Antibody design against a glyoxalase domain protein

This site asks an antibody to cover exposed aromatic and aliphatic side chains on a largely helical surface while satisfying the polar groups among them. The target is a glyoxalase/fosfomycin resistance/dioxygenase domain-containing protein from Pseudomonadota. All structures and outcomes here come from computation, not from an assay.

Target sequence: MVALKARTWLVAQTFHATALAHGGKSEGAPGLRPHYGKDFYVAYVRDPDGNKLAAVCRGFVELQEASS

Starting Fv: VH: QVQLQESGPGLVKPSQTLSLTCSFSGFSLSTDDPNIGWIRQPSGKGLEWLAHIIEGDLKAYNPSLKSRLTISKDTSKNQVSLKITSVTAADTAVYFCARILDDKLAFDSWGQGTLVTVSS VL: DIQMTQSTSSLSASVGDRVTITCRASQSISNNLNWYQQKPGKAVKLLIYWASRLQSGVPSRFSGSGSGTDYTLTISSLQQEDFATYFCQQSYPLPWTFGQGTKLEIK

Predicted starting complex, target first:
Amino acid sequence: MVALKARTWLVAQTFHATALAHGGKSEGAPGLRPHYGKDFYVAYVRDPDGNKLAAVCRGFVELQEASS
Amino acid sequence: QVQLQESGPGLVKPSQTLSLTCSFSGFSLSTDDPNIGWIRQPSGKGLEWLAHIIEGDLKAYNPSLKSRLTISKDTSKNQVSLKITSVTAADTAVYFCARILDDKLAFDSWGQGTLVTVSS
Amino acid sequence: DIQMTQSTSSLSASVGDRVTITCRASQSISNNLNWYQQKPGKAVKLLIYWASRLQSGVPSRFSGSGSGTDYTLTISSLQQEDFATYFCQQSYPLPWTFGQGTKLEIK
Repeated sequence: MVALKARTWLVAQTFHATALAHGGKSEGAPGLRPHYGKDFYVAYVRDPDGNKLAAVCRGFVELQEASS
Repeated sequence: QVQLQESGPGLVKPSQTLSLTCSFSGFSLSTDDPNIGWIRQPSGKGLEWLAHIIEGDLKAYNPSLKSRLTISKDTSKNQVSLKITSVTAADTAVYFCARILDDKLAFDSWGQGTLVTVSS
Repeated sequence: DIQMTQSTSSLSASVGDRVTITCRASQSISNNLNWYQQKPGKAVKLLIYWASRLQSGVPSRFSGSGSGTDYTLTISSLQQEDFATYFCQQSYPLPWTFGQGTKLEIK
């Protein structure tokens, strides 16, 4: 699997849509994966040649934790 | 202050190309590289996302219309444009441009919309 | 594509009422849901993002809730200026899709 850095959540979204438009298939819609970290945002695609690709965005959004 | 304004032809004949522009003030394409999307609303109907253009000239199109849509930035005119080819009556709608917040994945600033009617 | 359904197209209420508007997605959208307000002759206004977060400048009488496929917008005490059309929008995968809208009318 090849993992690409996405600067923002919107870049990850746009990567996923573009890959699908060029014959790829979704292997996971863009979204947070809390088990990998609060700010771990990823989209997964499989290209027409069968390669699994990911667009990964970390630390772009500061998520506030509940206090007291 | 960020403000967006749509401009369009008002009336377009079937089979022609519909051209829309989004002008904005309070920032520039060359320095701020804003995320801009197009949404339309047929009379008495819901809203439909059409396309967006984001940082680095990355683009996405609604698959139901992608073969007819072209979105681009013109940094010299500080404008984003949308073209829709081969229009029919189904393309009659109010067309909006809006800024996308890349962390909220939401449209925070909308233009007031421009009506385009497709009529022979 | 994810279909967004607002089952109520029109709702009548009086000033001071507590109003809820519902939105259902055809599959789970993991809180990637936004709410907008549309008034005739005015620019559309973002109210709520991430299902429950209030956009800056939006009155606190507006709130959002829900998860999975079912989401609600609540106005705790309806004001005169709140009579408008409200629609939800999912931002999970592209194409982003909108509900058909719920028109809130004065009773």

Antibody residues carry HC (heavy chain) or LC (light chain) and are numbered sequentially along each chain. Residues without a prefix belong to the target.

The first design is HC E55L + HC D102Y. In CDR-H2, HC Glu55 forms a salt bridge with Arg7 and touches Val11; in CDR-H3, HC Asp102 lies against Thr8, Leu10 and Phe60. The variant's affinity is estimated to be far lower than that of the starting Fv, which remains the current lead. No reliable pose emerges, so contacts cannot explain the loss, though removing acidic groups near Arg7 may contribute.

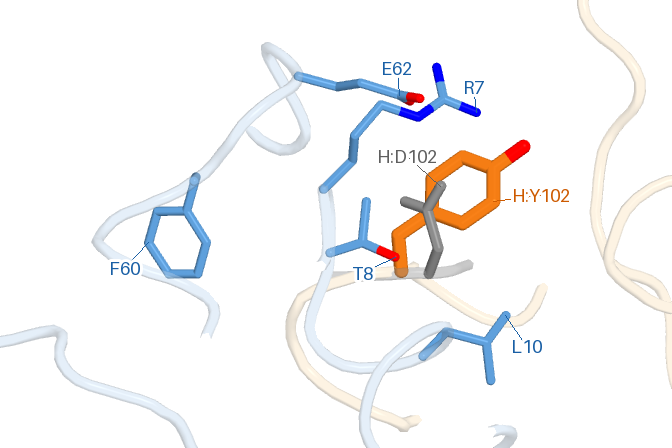
HC D102Y is shown near Arg7, Thr8, Leu10 and Phe60, with the old side chain gray, the new one orange and target residues blue. Here and below, any dashes link polar atoms that lie close in one sampled model; the discussion ignores those that don't recur across predictions.

HC D103Q + HC L105E alters CDR-H3, where HC Asp103 touches Phe60 and HC Leu105 meets Trp9, Leu10 and Gln13. The prediction places this design far above the current lead, and both mutations are carried forward. HC Gln103 makes a backbone hydrogen bond with Gln64. HC Glu105 rests against Trp9, Leu10 and Phe60 and hydrogen-bonds to the backbone of Trp9 and Leu10. Its carboxylate plausibly caps free amides at the start of that helix, but neither mutation can be credited alone.

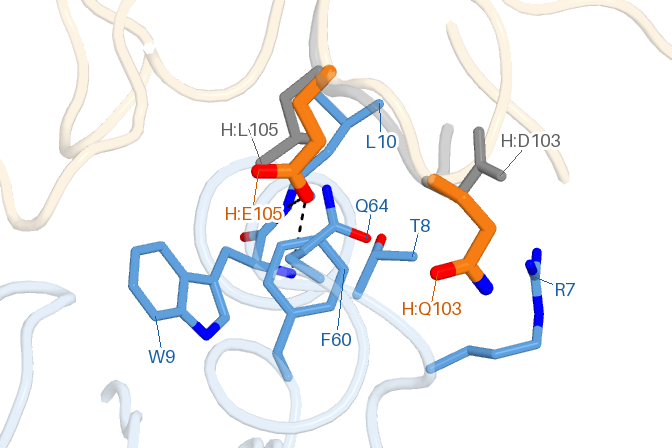
HC D103Q + HC L105E is shown near Trp9, Leu10, Phe60 and Gln64, with the old binder overlaid on the new pose.

LC Y92N replaces a CDR-L3 tyrosine that now contacts Trp9, Leu32 and Tyr41, with backbone-mediated hydrogen bonds to Gln13, Leu32 and Tyr41. As modelled, the antibody binds about as tightly, and the lead is unchanged. The asparagine loses Leu32 but still touches Trp9 and Tyr41 and hydrogen-bonds to Gln13 and Tyr41, which may offset the missing ring.

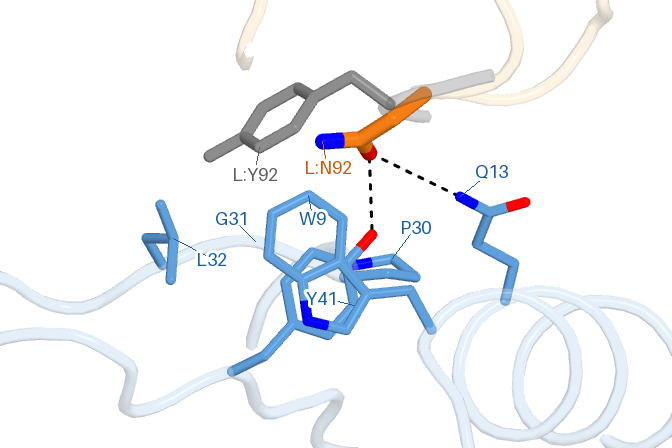
LC Y92N is shown with Trp9, Gln13, Leu32 and Tyr41.

LC N32Y + LC Y92I changes the same tyrosine along with LC Asn32, a CDR-L1 neighbor of Trp9. The predicted call is sharply reduced binding. LC Tyr32 still meets Trp9, while LC Ile92 retains only the backbone bond to Gln13. Lost contacts around Tyr41 are a possible cause, as is the added bulk in CDR-L1.

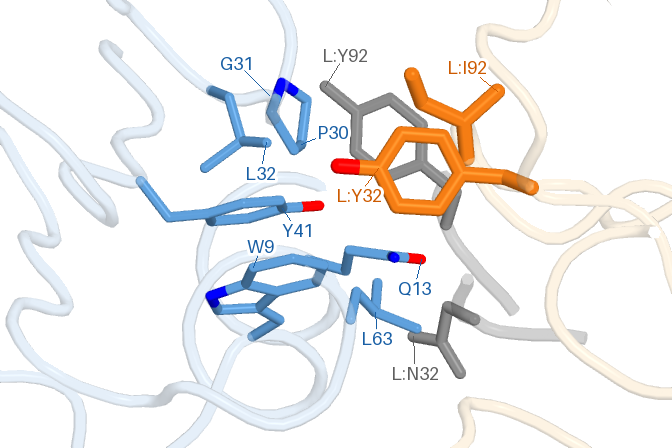
LC N32Y + LC Y92I is shown with Trp9, Gln13, Leu32 and Tyr41.

LC Y92W puts a larger ring in place of the tyrosine beside Trp9, Leu32 and Tyr41. Computed affinity stands far below that of the current lead. The tryptophan keeps the Gln13 backbone bond and reaches Gly31, but gives up the tyrosine's other partners. Engaging Trp9 and Tyr41, as asparagine also does, seems to matter more than being aromatic.

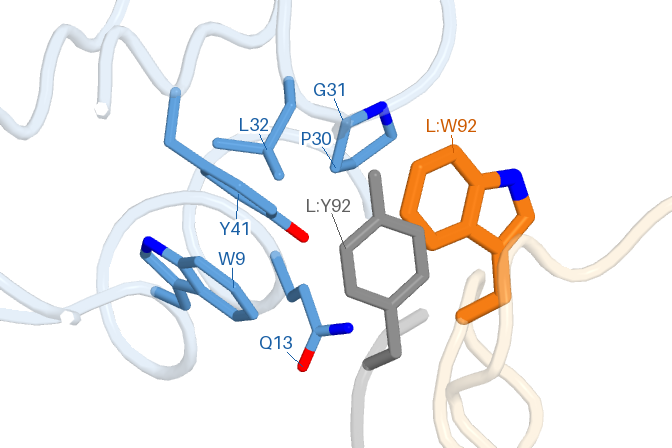
LC Y92W is shown with Trp9, Gln13, Gly31, Leu32 and Tyr41.

LC S91G removes the side chain of a CDR-L3 serine whose backbone bonds to Gln13. According to the prediction, the variant binds much like the current lead, and it is not adopted. Glycine makes the same bond, so the side chain probably adds little.

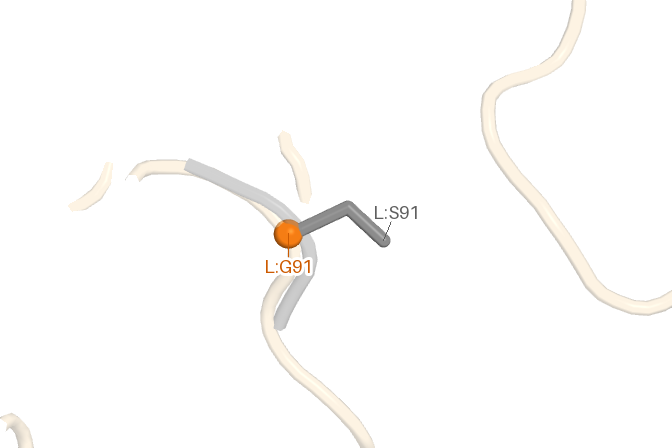
LC S91G is shown with no target residue close enough to draw.

HC E105I + LC P93E replaces the glutamate bonded to the Trp9 and Leu10 backbone, and a CDR-L3 proline that grazes Gln13, Pro30 and Tyr41. Affinity is estimated to be close to that of the current lead, which stays. HC Ile105 touches Trp9 and Phe60 without hydrogen bonds, and LC Glu93 only brushes Gln13. The capping bonds thus appear replaceable, whether through isoleucine's fit or compensation from the LC mutation.

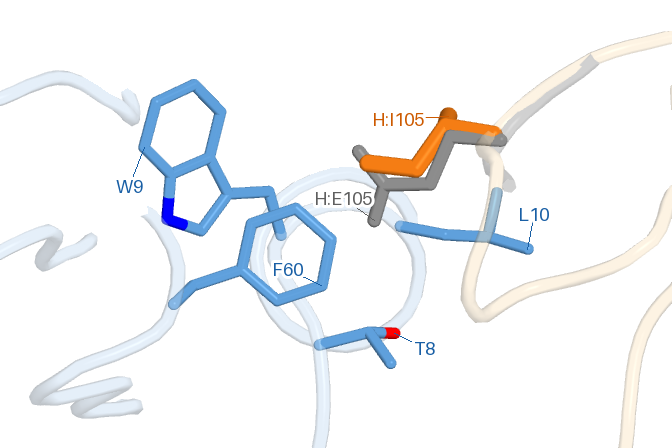
HC E105I is shown with Thr8, Trp9, Leu10 and Phe60.

HC E105R reverses the charge that faces Trp9, Leu10 and Phe60. Modelling places it far below the current lead. The arginine contacts Trp9, Leu10 and Gln13 and gains a salt bridge with Glu62, but loses Phe60 and the backbone bonds. A long cation probably suits the positive end of a helix poorly, even with an acidic partner nearby.

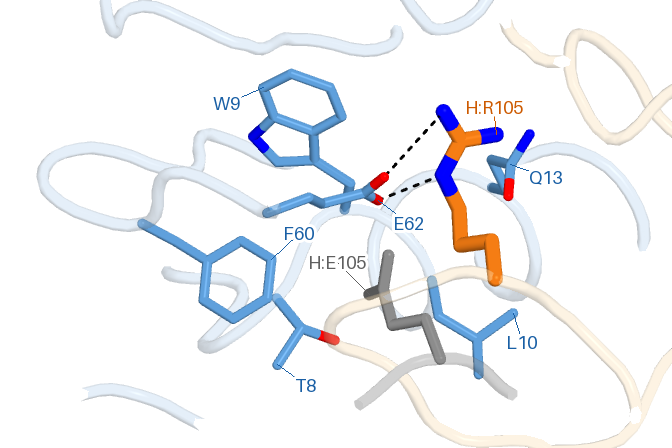
HC E105R is shown with Trp9, Leu10, Gln13, Phe60 and Glu62.

LC P93A changes only the proline at the fringe of Gln13, Pro30 and Tyr41. With it, the antibody is predicted to bind more tightly, and this design becomes the current lead. The alanine makes only glancing contact with Gln13 and Tyr41, so contacts do not explain the gain. Releasing proline's backbone constraint may let the loop settle better.

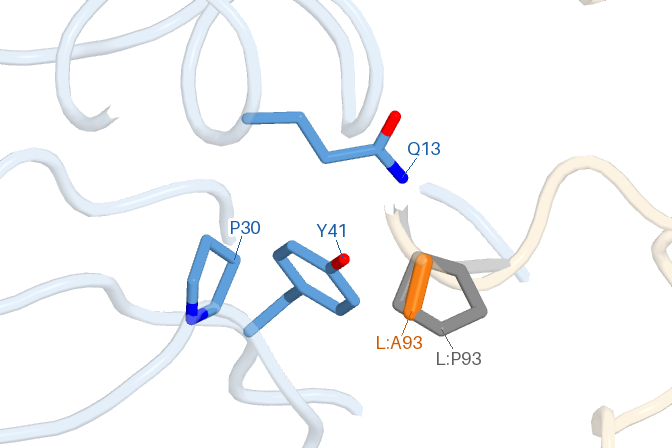
LC P93A is shown with Gln13, Pro30 and Tyr41.

HC I54T puts a smaller, polar residue where a CDR-H2 isoleucine covers Leu10, Val11 and Thr14. The predicted call is reduced binding. Threonine keeps Leu10 and Thr14 but misses Val11, suggesting poorer coverage of this mostly nonpolar patch.

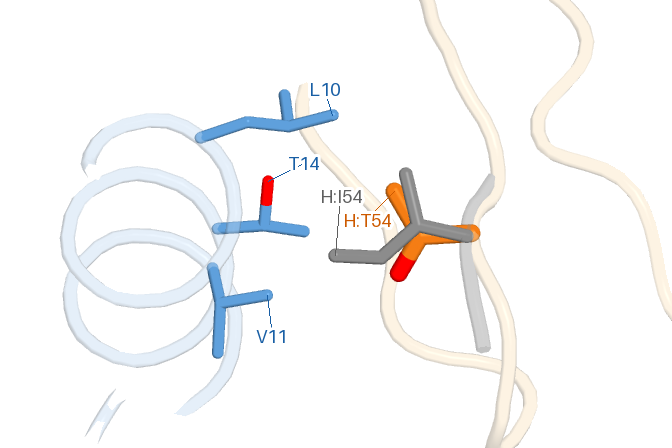
HC I54T is shown with Leu10, Val11 and Thr14.

HC I54V + LC S30D shortens that isoleucine and replaces a CDR-L1 serine touching Trp9. Expected affinity stands below that of the current lead. Valine also misses Val11, and LC Asp30 meets Leu32 instead of Trp9. The repeated loss of Val11 hints that reach matters at HC position 54, although the LC mutation may share the blame.

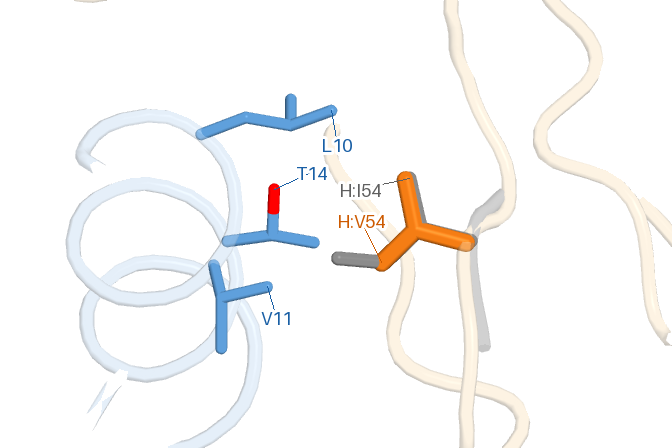
HC I54V is shown with Leu10, Val11 and Thr14.

HC Q103G + LC N32L changes the glutamine bonded to Gln64 and the asparagine beside Trp9. According to the prediction, the variant binds far worse than the current lead. Glycine loses the Gln64 bond, and although LC Leu32 touches Trp9, HC Glu105 and LC Ser30 no longer pack against it. A looser CDR-H3 or a disturbed fit around Trp9 could be responsible.

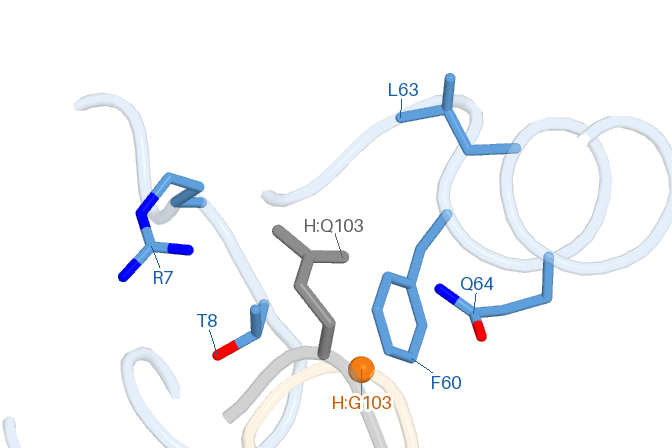
HC Q103G is shown with Thr8, Phe60 and Gln64.

HC L58F + LC W50V alters a CDR-H2 leucine lying on Thr14, Phe15 and Thr18, and a CDR-L2 tryptophan spanning Trp9, Phe60, Val61 and Gln64. Affinity is estimated to be far lower than that of the current lead. HC Phe58 keeps the leucine's partners, whereas LC Val50 scarcely reaches even Gln64. Losing the broad indole is the likelier cause, though it is not tested alone.

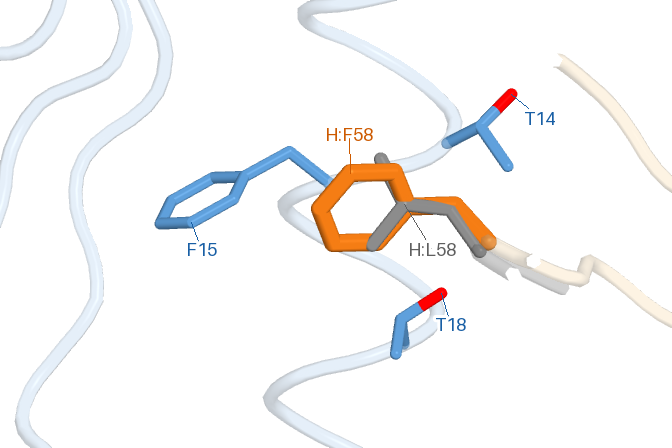
HC L58F is shown with Thr14, Phe15 and Thr18.

HC K59S + HC E105L changes a CDR-H2 lysine whose backbone bonds to Thr18 and restores leucine where glutamate bonds to Trp9 and Leu10. The computation places it far below the current lead. Serine preserves the Thr18 bond; leucine touches Trp9, Leu10 and Phe60 but cannot cap the helix. That loss may matter, but the design with HC Ile105 tolerates it, so side-chain shape or the missing lysine may also count.

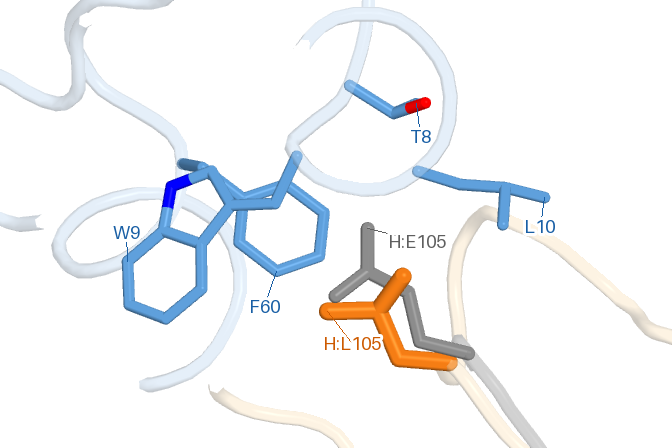
HC E105L is shown with Thr8, Trp9, Leu10 and Phe60.

HC D102T replaces an aspartate that now forms a salt bridge with Arg7 and touches Thr8. In the model, the antibody appears to bind about as tightly, and the lead stays. Threonine keeps Thr8 without the salt bridge, suggesting that this charge pair contributes little.

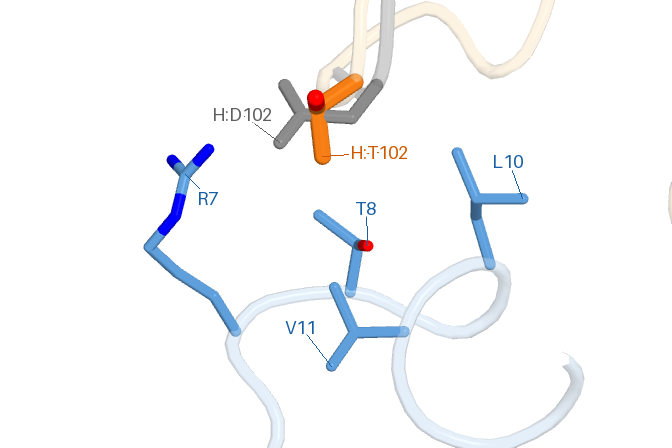
HC D102T is shown with Arg7, Thr8, Leu10 and Val11.

The best design overall is HC D103Q + HC L105E + LC P93A, predicted to bind far better than the starting Fv, with a confidently modelled interface.

Final Fv: VH: QVQLQESGPGLVKPSQTLSLTCSFSGFSLSTDDPNIGWIRQPSGKGLEWLAHIIEGDLKAYNPSLKSRLTISKDTSKNQVSLKITSVTAADTAVYFCARILDQKEAFDSWGQGTLVTVSS VL: DIQMTQSTSSLSASVGDRVTITCRASQSISNNLNWYQQKPGKAVKLLIYWASRLQSGVPSRFSGSGSGTDYTLTISSLQQEDFATYFCQQSYALPWTFGQGTKLEIK

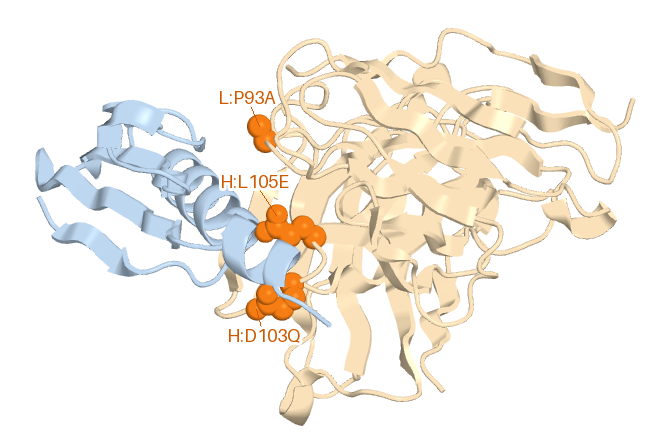
The final complex is shown with the target pale blue, the antibody pale orange and the side chains changed by HC D103Q + HC L105E + LC P93A as orange spheres.

The predictions favor a binder that surrounds Trp9 and Leu10 and extends to Phe60, Gln64 and Tyr41. In CDR-H3 they favor HC Gln103 together with HC Glu105, which offers both packing and acceptors for the helix backbone. They favor keeping a full-length hydrophobe at HC Ile54, a broad aromatic at LC Trp50 and, less certainly, a small polar residue at LC Asn32. CDR-L3 fares best with tyrosine or asparagine at LC position 92 to engage Trp9 and Tyr41, followed by LC Ala93, while LC Ser91 tolerates glycine and HC Asp102 tolerates threonine. The predictions disfavor arginine at HC position 105, tryptophan at LC position 92 and shorter residues at HC position 54. On the weaker evidence of paired mutations, they also disfavor HC Gly103, HC Leu105, LC Ile92, and replacing both HC Glu55 and HC Asp102 with hydrophobic residues.